Engineer: A tyrosine sits on a strand of our target, Gene 3 protein, at a site flanked by glutamates. I'd like to understand how a nanobody meets it.

The target sequence is: MAQMQATHTIEGFLAVEVAPRAFVAENGHVLTRLSATKWGGGEGLEILNYEGPGTVEVSDEKLAEAQRASEVEAELRREVGKE

The starting nanobody is: QVQLVESGGGLVQAGGSLRLSCAASGRTSSIYAIGWFRQAQGKEREFVATIRWSGGHKYYTNSVKGRFTISRDDATNTVYLQMNSLKPEDTAIYYCAATENDTGRIGYRESNYDYWGQGTQVTVSS

Here is the predicted structure of the unmutated complex.
Amino acid sequence: MAQMQATHTIEGFLAVEVAPRAFVAENGHVLTRLSATKWGGGEGLEILNYEGPGTVEVSDEKLAEAQRASEVEAELRREVGKE
Amino acid sequence: QVQLVESGGGLVQAGGSLRLSCAASGRTSSIYAIGWFRQAQGKEREFVATIRWSGGHKYYTNSVKGRFTISRDDATNTVYLQMNSLKPEDTAIYYCAATENDTGRIGYRESNYDYWGQGTQVTVSS
């Protein structure tokens, strides 16, 4: 487990982008930019860039989950681009 | 109860810089955060950046990340927006806004902001 400097907020919770387009939030959620769009009920979740002293505790489990989610999203983007 | 006055707008070429100021007066001890919004002609007003009054917490929309910096001068109750690497799509009227509410969630929504300045025009030529 590591304390990482927050890079974003998602609906006001601190979050860190630990892999391309994938975040670990302080409320325990792992989100991608695609999944955050789906969750907002048509408007998407509010994701803001953050600069400040806030940190997020990231477990190895959550890091691995985010890395896998990033890879899945990257694969989906390649499939859309081929069409 | 809180008055906000923007200044620093103008005409600048693409790639240039401007610094906007938002001077706060009145019951400034009640301010929780000050943010910047902008409205381009024919578009809805959109969030740009917000700074909490204390603690060094700053929030930015994605399109300005790395180019715009929000800051505060405690001595003068003034919030600045330093805008670098300006692009034509940054052309808009820029408004500062203040909220007295500690919602725990500083967001992009205009409805979270109680006081508004008059606006200052920024025009970026190509």
């Amino acid at each position: 487990m590591a304390q990482m400097q927050a890079t974003h907020t998602i609906e006001g919770f601190l979050a860190v982008e630990v892999a391309p387009r994938a975040f670990v939030a302080e409320n325990g959620h792992v989100l991608t930019r695609l999944s955050a769009t789906k969750w907002g009920g048509g408007e998407g979740l509010e994701i803001l860039n953050y600069e400040g002293p806030g940190t997020v505790e990231v477990s190895d489990e959550k890091l691995a989950e985010a890395q896998r989610a990033s890879e899945v999203e990257a694969e989906l983007r390649r499939e859309v681009g081929k069409e | 109860q809180v008055q906000l006055v923007e200044s620093g707008g103008g005409l600048v070429q693409a790639g240039g810089s401007l610094r906007l100021s938002c001077a706060a007066s009145g019951r400034t001890s009640s301010i929780y955060a000050i943010g910047w919004f902008r409205q381009a002609q024919g578009k809805e007003r959109e969030f740009v950046a917000t700074i909490r009054w204390s603690g060094g917490h700053k929030y930015y929309t994605n399109s300005v990340k790395g180019r715009f910096t929000i800051s505060r001068d405690d001595a003068t109750n003034t919030v600045y927006l330093q805008m670098n690497s300006l692009k034509p799509e940054d052309t808009a009227i820029y408004y500062c806004a203040a909220t007295e509410n500690d919602t725990g969630r500083i967001g992009y929504r205009e409805s979270n902001y109680d006081y508004w300045g008059q606006g200052t025009q920024v025009t970026v030529s190509s």

Analyst: That tyrosine is the target's Y50, numbering each chain sequentially rather than by an antibody scheme. The nanobody's CDR2 and nearby framework lie along the target's L48 to P53, while CDR3 reaches the target's loop residues E11, G12 and E46. All structures here are computed, and every verdict on binding comes from those models, not from measurement.

Engineer: The first round's mutation is G55F in CDR2, where glycine grazes the target's P53. What happens?

Analyst: It is predicted to impair binding. No reliable pose emerges; perhaps this loop needs glycine's flexibility or small size.

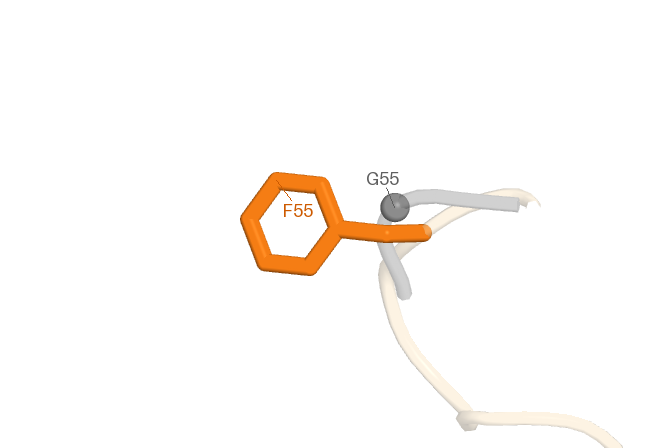
G55F, with no target residue near enough to draw; close-ups show old side chains in gray, new ones in orange and target residues in blue. In every panel, a dashed line is a polar contact in that particular model; the discussion ignores those that don't recur across predictions.

Engineer: And H57N? This CDR2 histidine hydrogen-bonds to the target's Y50 and rests against Y50 and P53.

Analyst: That is expected to reduce affinity, and the complex becomes uncertain. Asparagine can hydrogen-bond too, so the missing ring may be what matters.

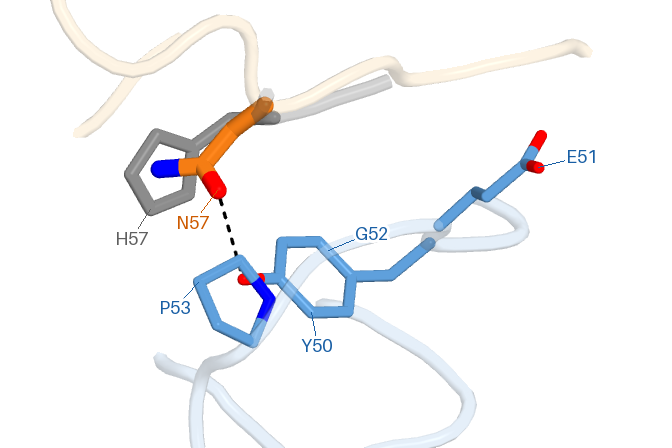
H57N with the target's Y50, E51, G52 and P53.

Engineer: In CDR3, Y108 lies against the target's E46 and hydrogen-bonds to it through the backbone. What about Y108P?

Analyst: A large predicted loss, with no dependable pose. Proline restricts the backbone and lacks an amide hydrogen, either of which could disrupt that bond.

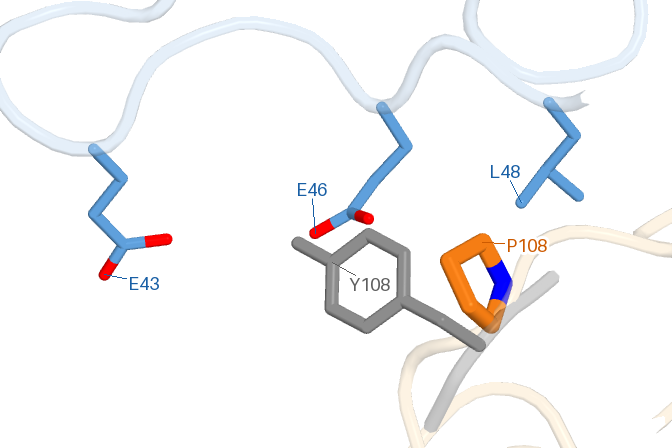
Y108P near the target's E43, E46 and L48.

Engineer: K58 in CDR2 pairs backbone to backbone with the target's E51. How does K58Y fare?

Analyst: It is predicted to impair binding severely, leaving the placement unresolved. A backbone contact alone doesn't explain that dependence on the side chain.

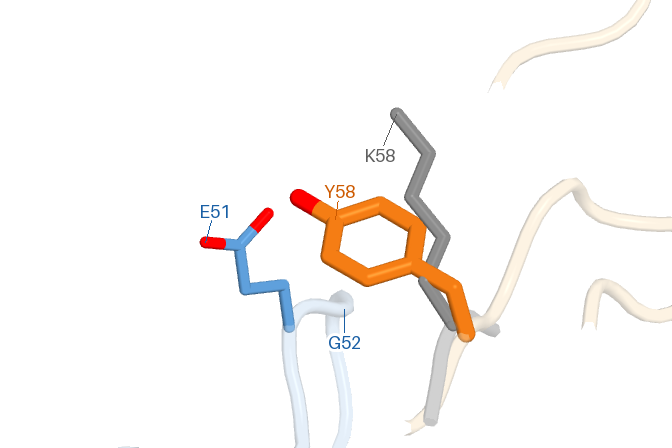
K58Y overlaid on the earlier design's pose, beside the target's E51 and G52.

Engineer: Its neighbor Y59 nestles against the target's T9, L48 and Y50. What does Y59R do?

Analyst: It is expected to reduce affinity sharply, and no trustworthy pose remains. A flexible, charged side chain probably covers this largely nonpolar patch less well than a ring.

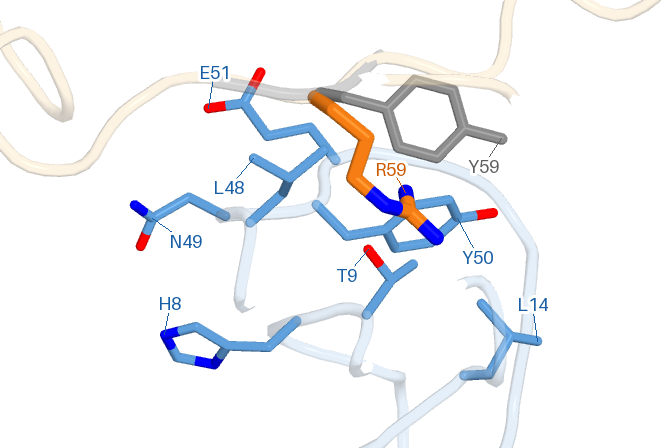
Y59R overlaid on the earlier design's pose, among target residues including T9, L48 and Y50.

Engineer: R105 in CDR3 forms a salt bridge with the target's E11, hydrogen-bonds to its backbone, and contacts E11 and G12. What about R105Y?

Analyst: The predicted loss is large, with no convincing arrangement of the complex. Tyrosine cannot supply the positive charge, which likely matters beside E11.

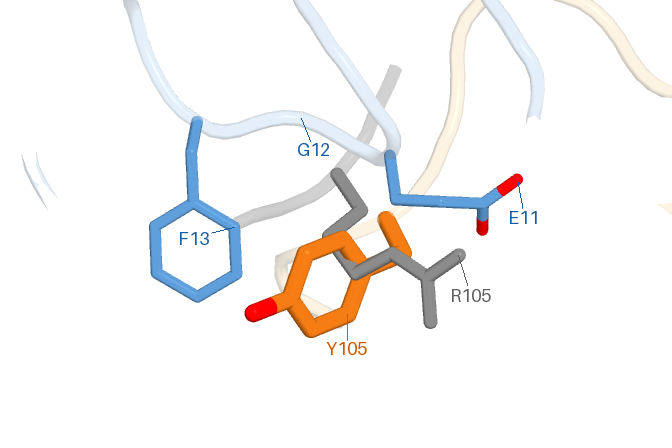
R105Y overlaid on the earlier design's pose, with the target's E11, G12 and F13.

Engineer: Next is I106T in CDR3, where isoleucine only brushes the target's L48.

Analyst: This is predicted to improve binding and becomes the best design so far. Threonine makes no persistent target contact, so the contacts don't explain the gain. A smaller, polar residue may let the loop settle differently.

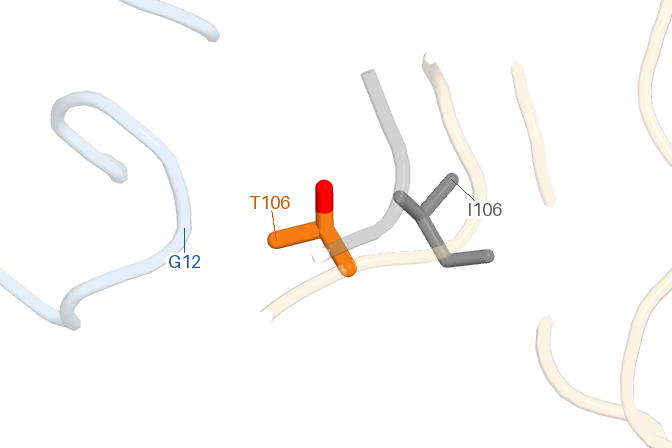
I106T near the target's G12.

Engineer: With T106 in place, Y108 leans on the target's E46 and L48. What comes of Y108G?

Analyst: A large predicted gain, so the best design so far now carries I106T and Y108G. The ring's packing disappears, and G108 makes a backbone hydrogen bond to E46. Together with the proline result, this suggests that backbone freedom matters more here than bulk.

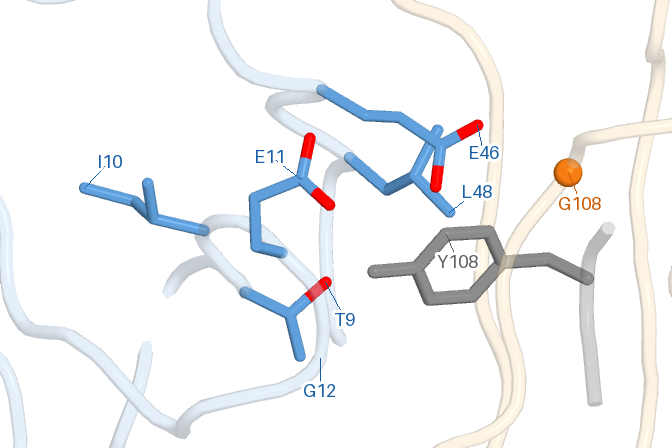
Y108G with target residues including E11, E46 and L48.

Engineer: In that design, CDR3's R109 has a salt bridge to the target's E11, plus packing and a backbone hydrogen bond with E46. And R109T?

Analyst: It is expected to reduce affinity greatly. Threonine only skims E46, and the salt bridge and hydrogen bond are gone. It probably lacks the reach and charge these glutamates call for.

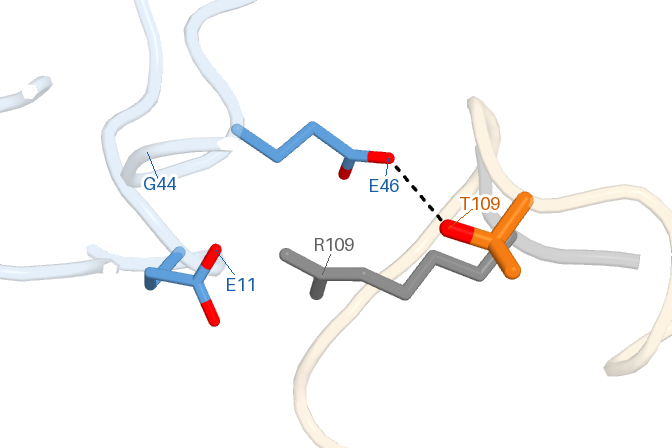
R109T with the target's E11, G44 and E46.

Engineer: G107 in CDR3 lightly touches the target's E46 and L48. What does G107K change?

Analyst: Predicted binding is about the same, so it isn't kept. K107 makes a backbone hydrogen bond to E46. The nanobody's K65 gains a salt bridge with the target's E51, and its T106 now contacts E11 and E46, but its Y60 loses a backbone hydrogen bond to the target's N49. These shifts may offset one another.

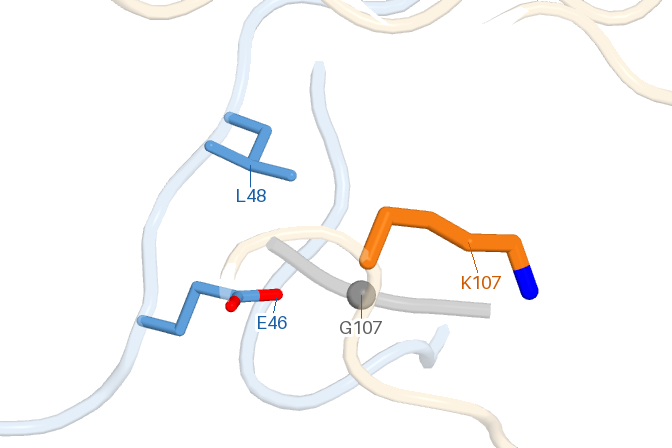
G107K beside the target's E46 and L48.

Engineer: What about D114N, at a CDR3 position with no lasting target contact?

Analyst: Affinity is expected to stay essentially level, and D114 stays. Asparagine makes no lasting contact either, so the charge here seems to matter little.

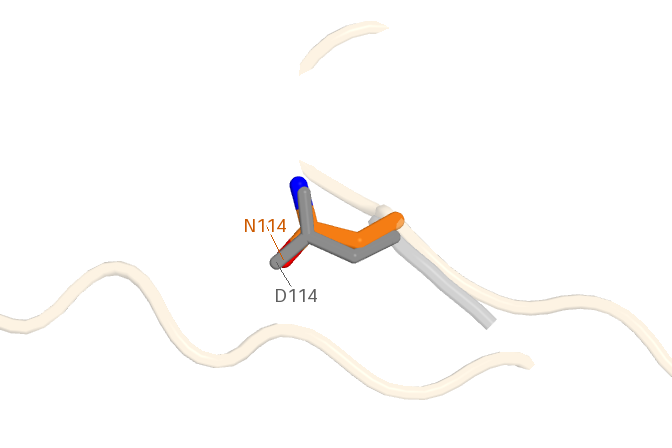
D114N, with no target residue close enough to draw.

Engineer: T99, also in CDR3, likewise has no regular contact with the target. How does T99G do?

Analyst: It brings a large predicted loss, and the pose is no longer well defined. Target contacts offer no explanation; threonine may support the loop from its base.

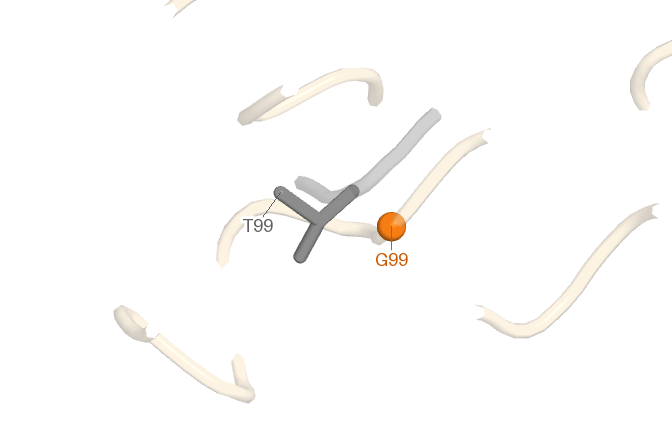
T99G, with no target residue within drawing range.

Engineer: Back at R109, which engages the target's E11 and E46, what does R109N give?

Analyst: It is predicted to impair binding markedly. Asparagine keeps just a glancing contact with E46. As with threonine, a short, neutral side chain seems unable to replace arginine.

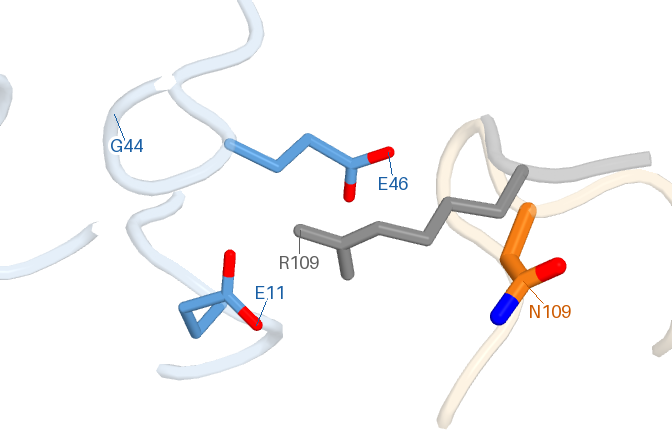
R109N with the target's E11, G44 and E46.

Engineer: G55 still sits at the edge of the target's P53. What about G55Y?

Analyst: A large predicted loss. Tyrosine also only grazes P53, so the ring adds no real packing. Both aromatic replacements may disturb a CDR2 turn suited to glycine.

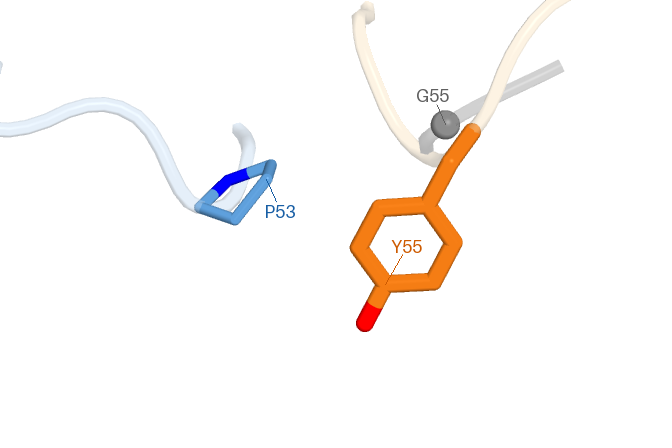
G55Y beside the target's P53.

Engineer: This round applies Y59R to the design carrying T106 and G108, where Y59 rests on the target's T9 and Y50.

Analyst: It is expected to reduce affinity, though by less than before. Arginine hydrogen-bonds to T9 and lies against T9 and L48, but no longer against Y50. The new bond apparently doesn't make up for the aromatic packing.

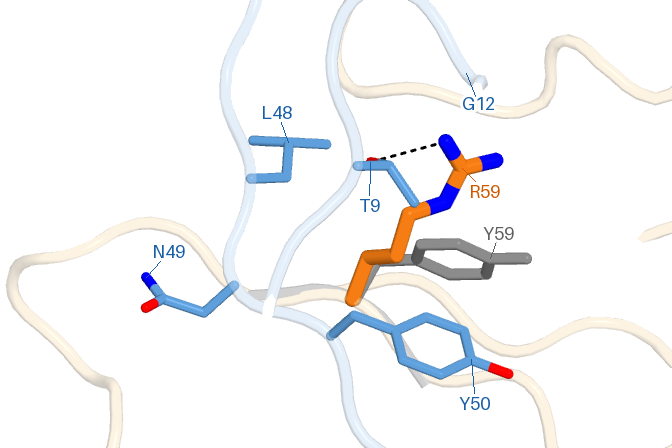
Y59R with the target's T9, G12, L48, N49 and Y50.

Engineer: And K58Y on this same design, with K58 still paired to the backbone of the target's E51?

Analyst: Again the predicted loss is large, without a credible pose. The CDR3 mutations don't make tyrosine acceptable here.

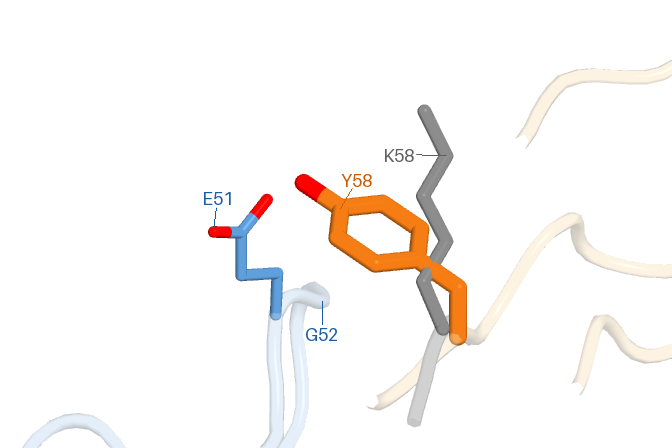
K58Y overlaid on the earlier design's pose, with the target's E51 and G52.

Engineer: How about G107N, replacing the glycine that brushes the target's E46 and L48?

Analyst: There is no appreciable change in predicted binding, so glycine stays. N107 makes a backbone hydrogen bond to E46, and the nanobody's T106 gains contact with E46. As with lysine, new contacts don't amount to a gain.

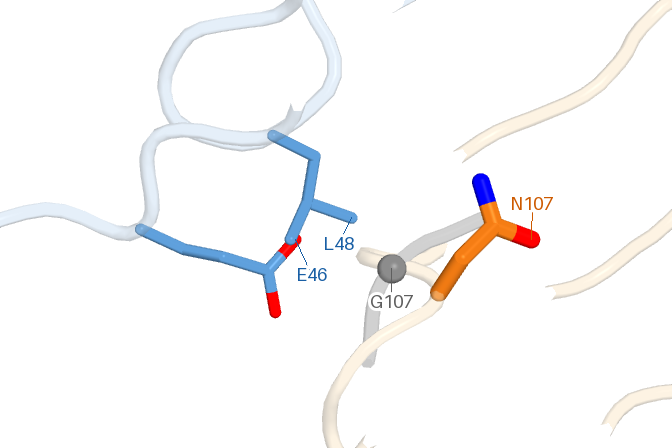
G107N beside the target's E46 and L48.

Engineer: What does K58S do to the position that pairs with the backbone of the target's E51?

Analyst: It is predicted to impair binding badly, and the pose is uncertain. Small serine and large tyrosine both lose, so bulk alone is an unlikely cause. Lysine's charge may help near E51, though no salt bridge from it is modelled.

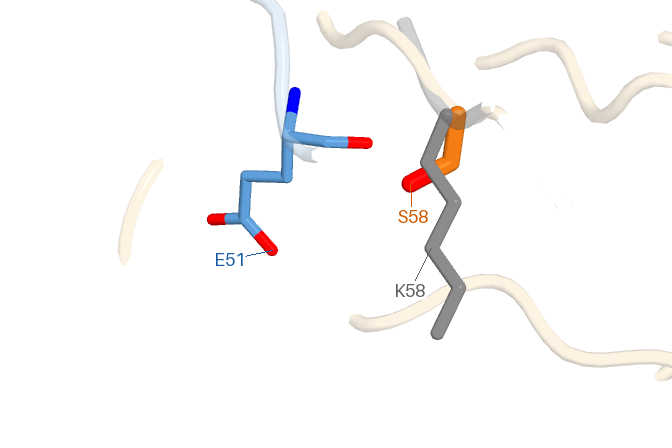
K58S overlaid on the earlier design's pose, beside the target's E51.

Engineer: Which design comes out best overall?

Analyst: The one carrying I106T and Y108G. It is a large predicted gain over the start, with moderate confidence in the modelled interface.

Its sequence is: QVQLVESGGGLVQAGGSLRLSCAASGRTSSIYAIGWFRQAQGKEREFVATIRWSGGHKYYTNSVKGRFTISRDDATNTVYLQMNSLKPEDTAIYYCAATENDTGRTGGRESNYDYWGQGTQVTVSS

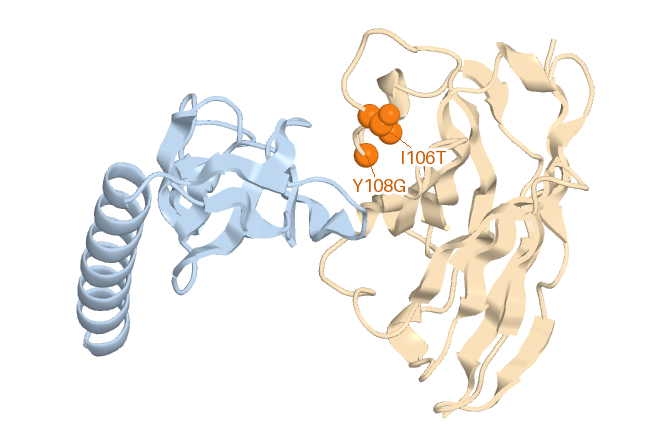
The final complex, with the target pale blue, the nanobody pale orange and side chains that differ from the start as orange spheres.

Engineer: So what does this target want from a binder?

Analyst: Along the target's L48 to P53, the predictions favor backbone pairing flanked by rings. The nanobody's K58 pairs with E51 and its Y60 with N49, while its H57 covers Y50 and P53 and its Y59 covers T9 and Y50. Lysine is preferred at 58 despite that backbone-only contact. Framework residues F47 and K65 touch the target's L48 and N49 respectively, though neither they nor Y60 are varied.

At the target's E11 and E46, the predictions favor a long, positive side chain at nanobody position 109, glycine at 108 offering its backbone to E46, and threonine over isoleucine at 106. Arginine beats tyrosine at 105 in the starting design, although in the final one it only contacts the target's G12, and R109 holds the salt bridge to E11.

Nanobody positions 107 and 114 tolerate the mutations tried. The predictions argue against aromatics at 55, proline at 108, short neutral residues at 109, giving up the rings at 57 and 59, and replacing T99 with glycine, even though it has no steady contact with the target.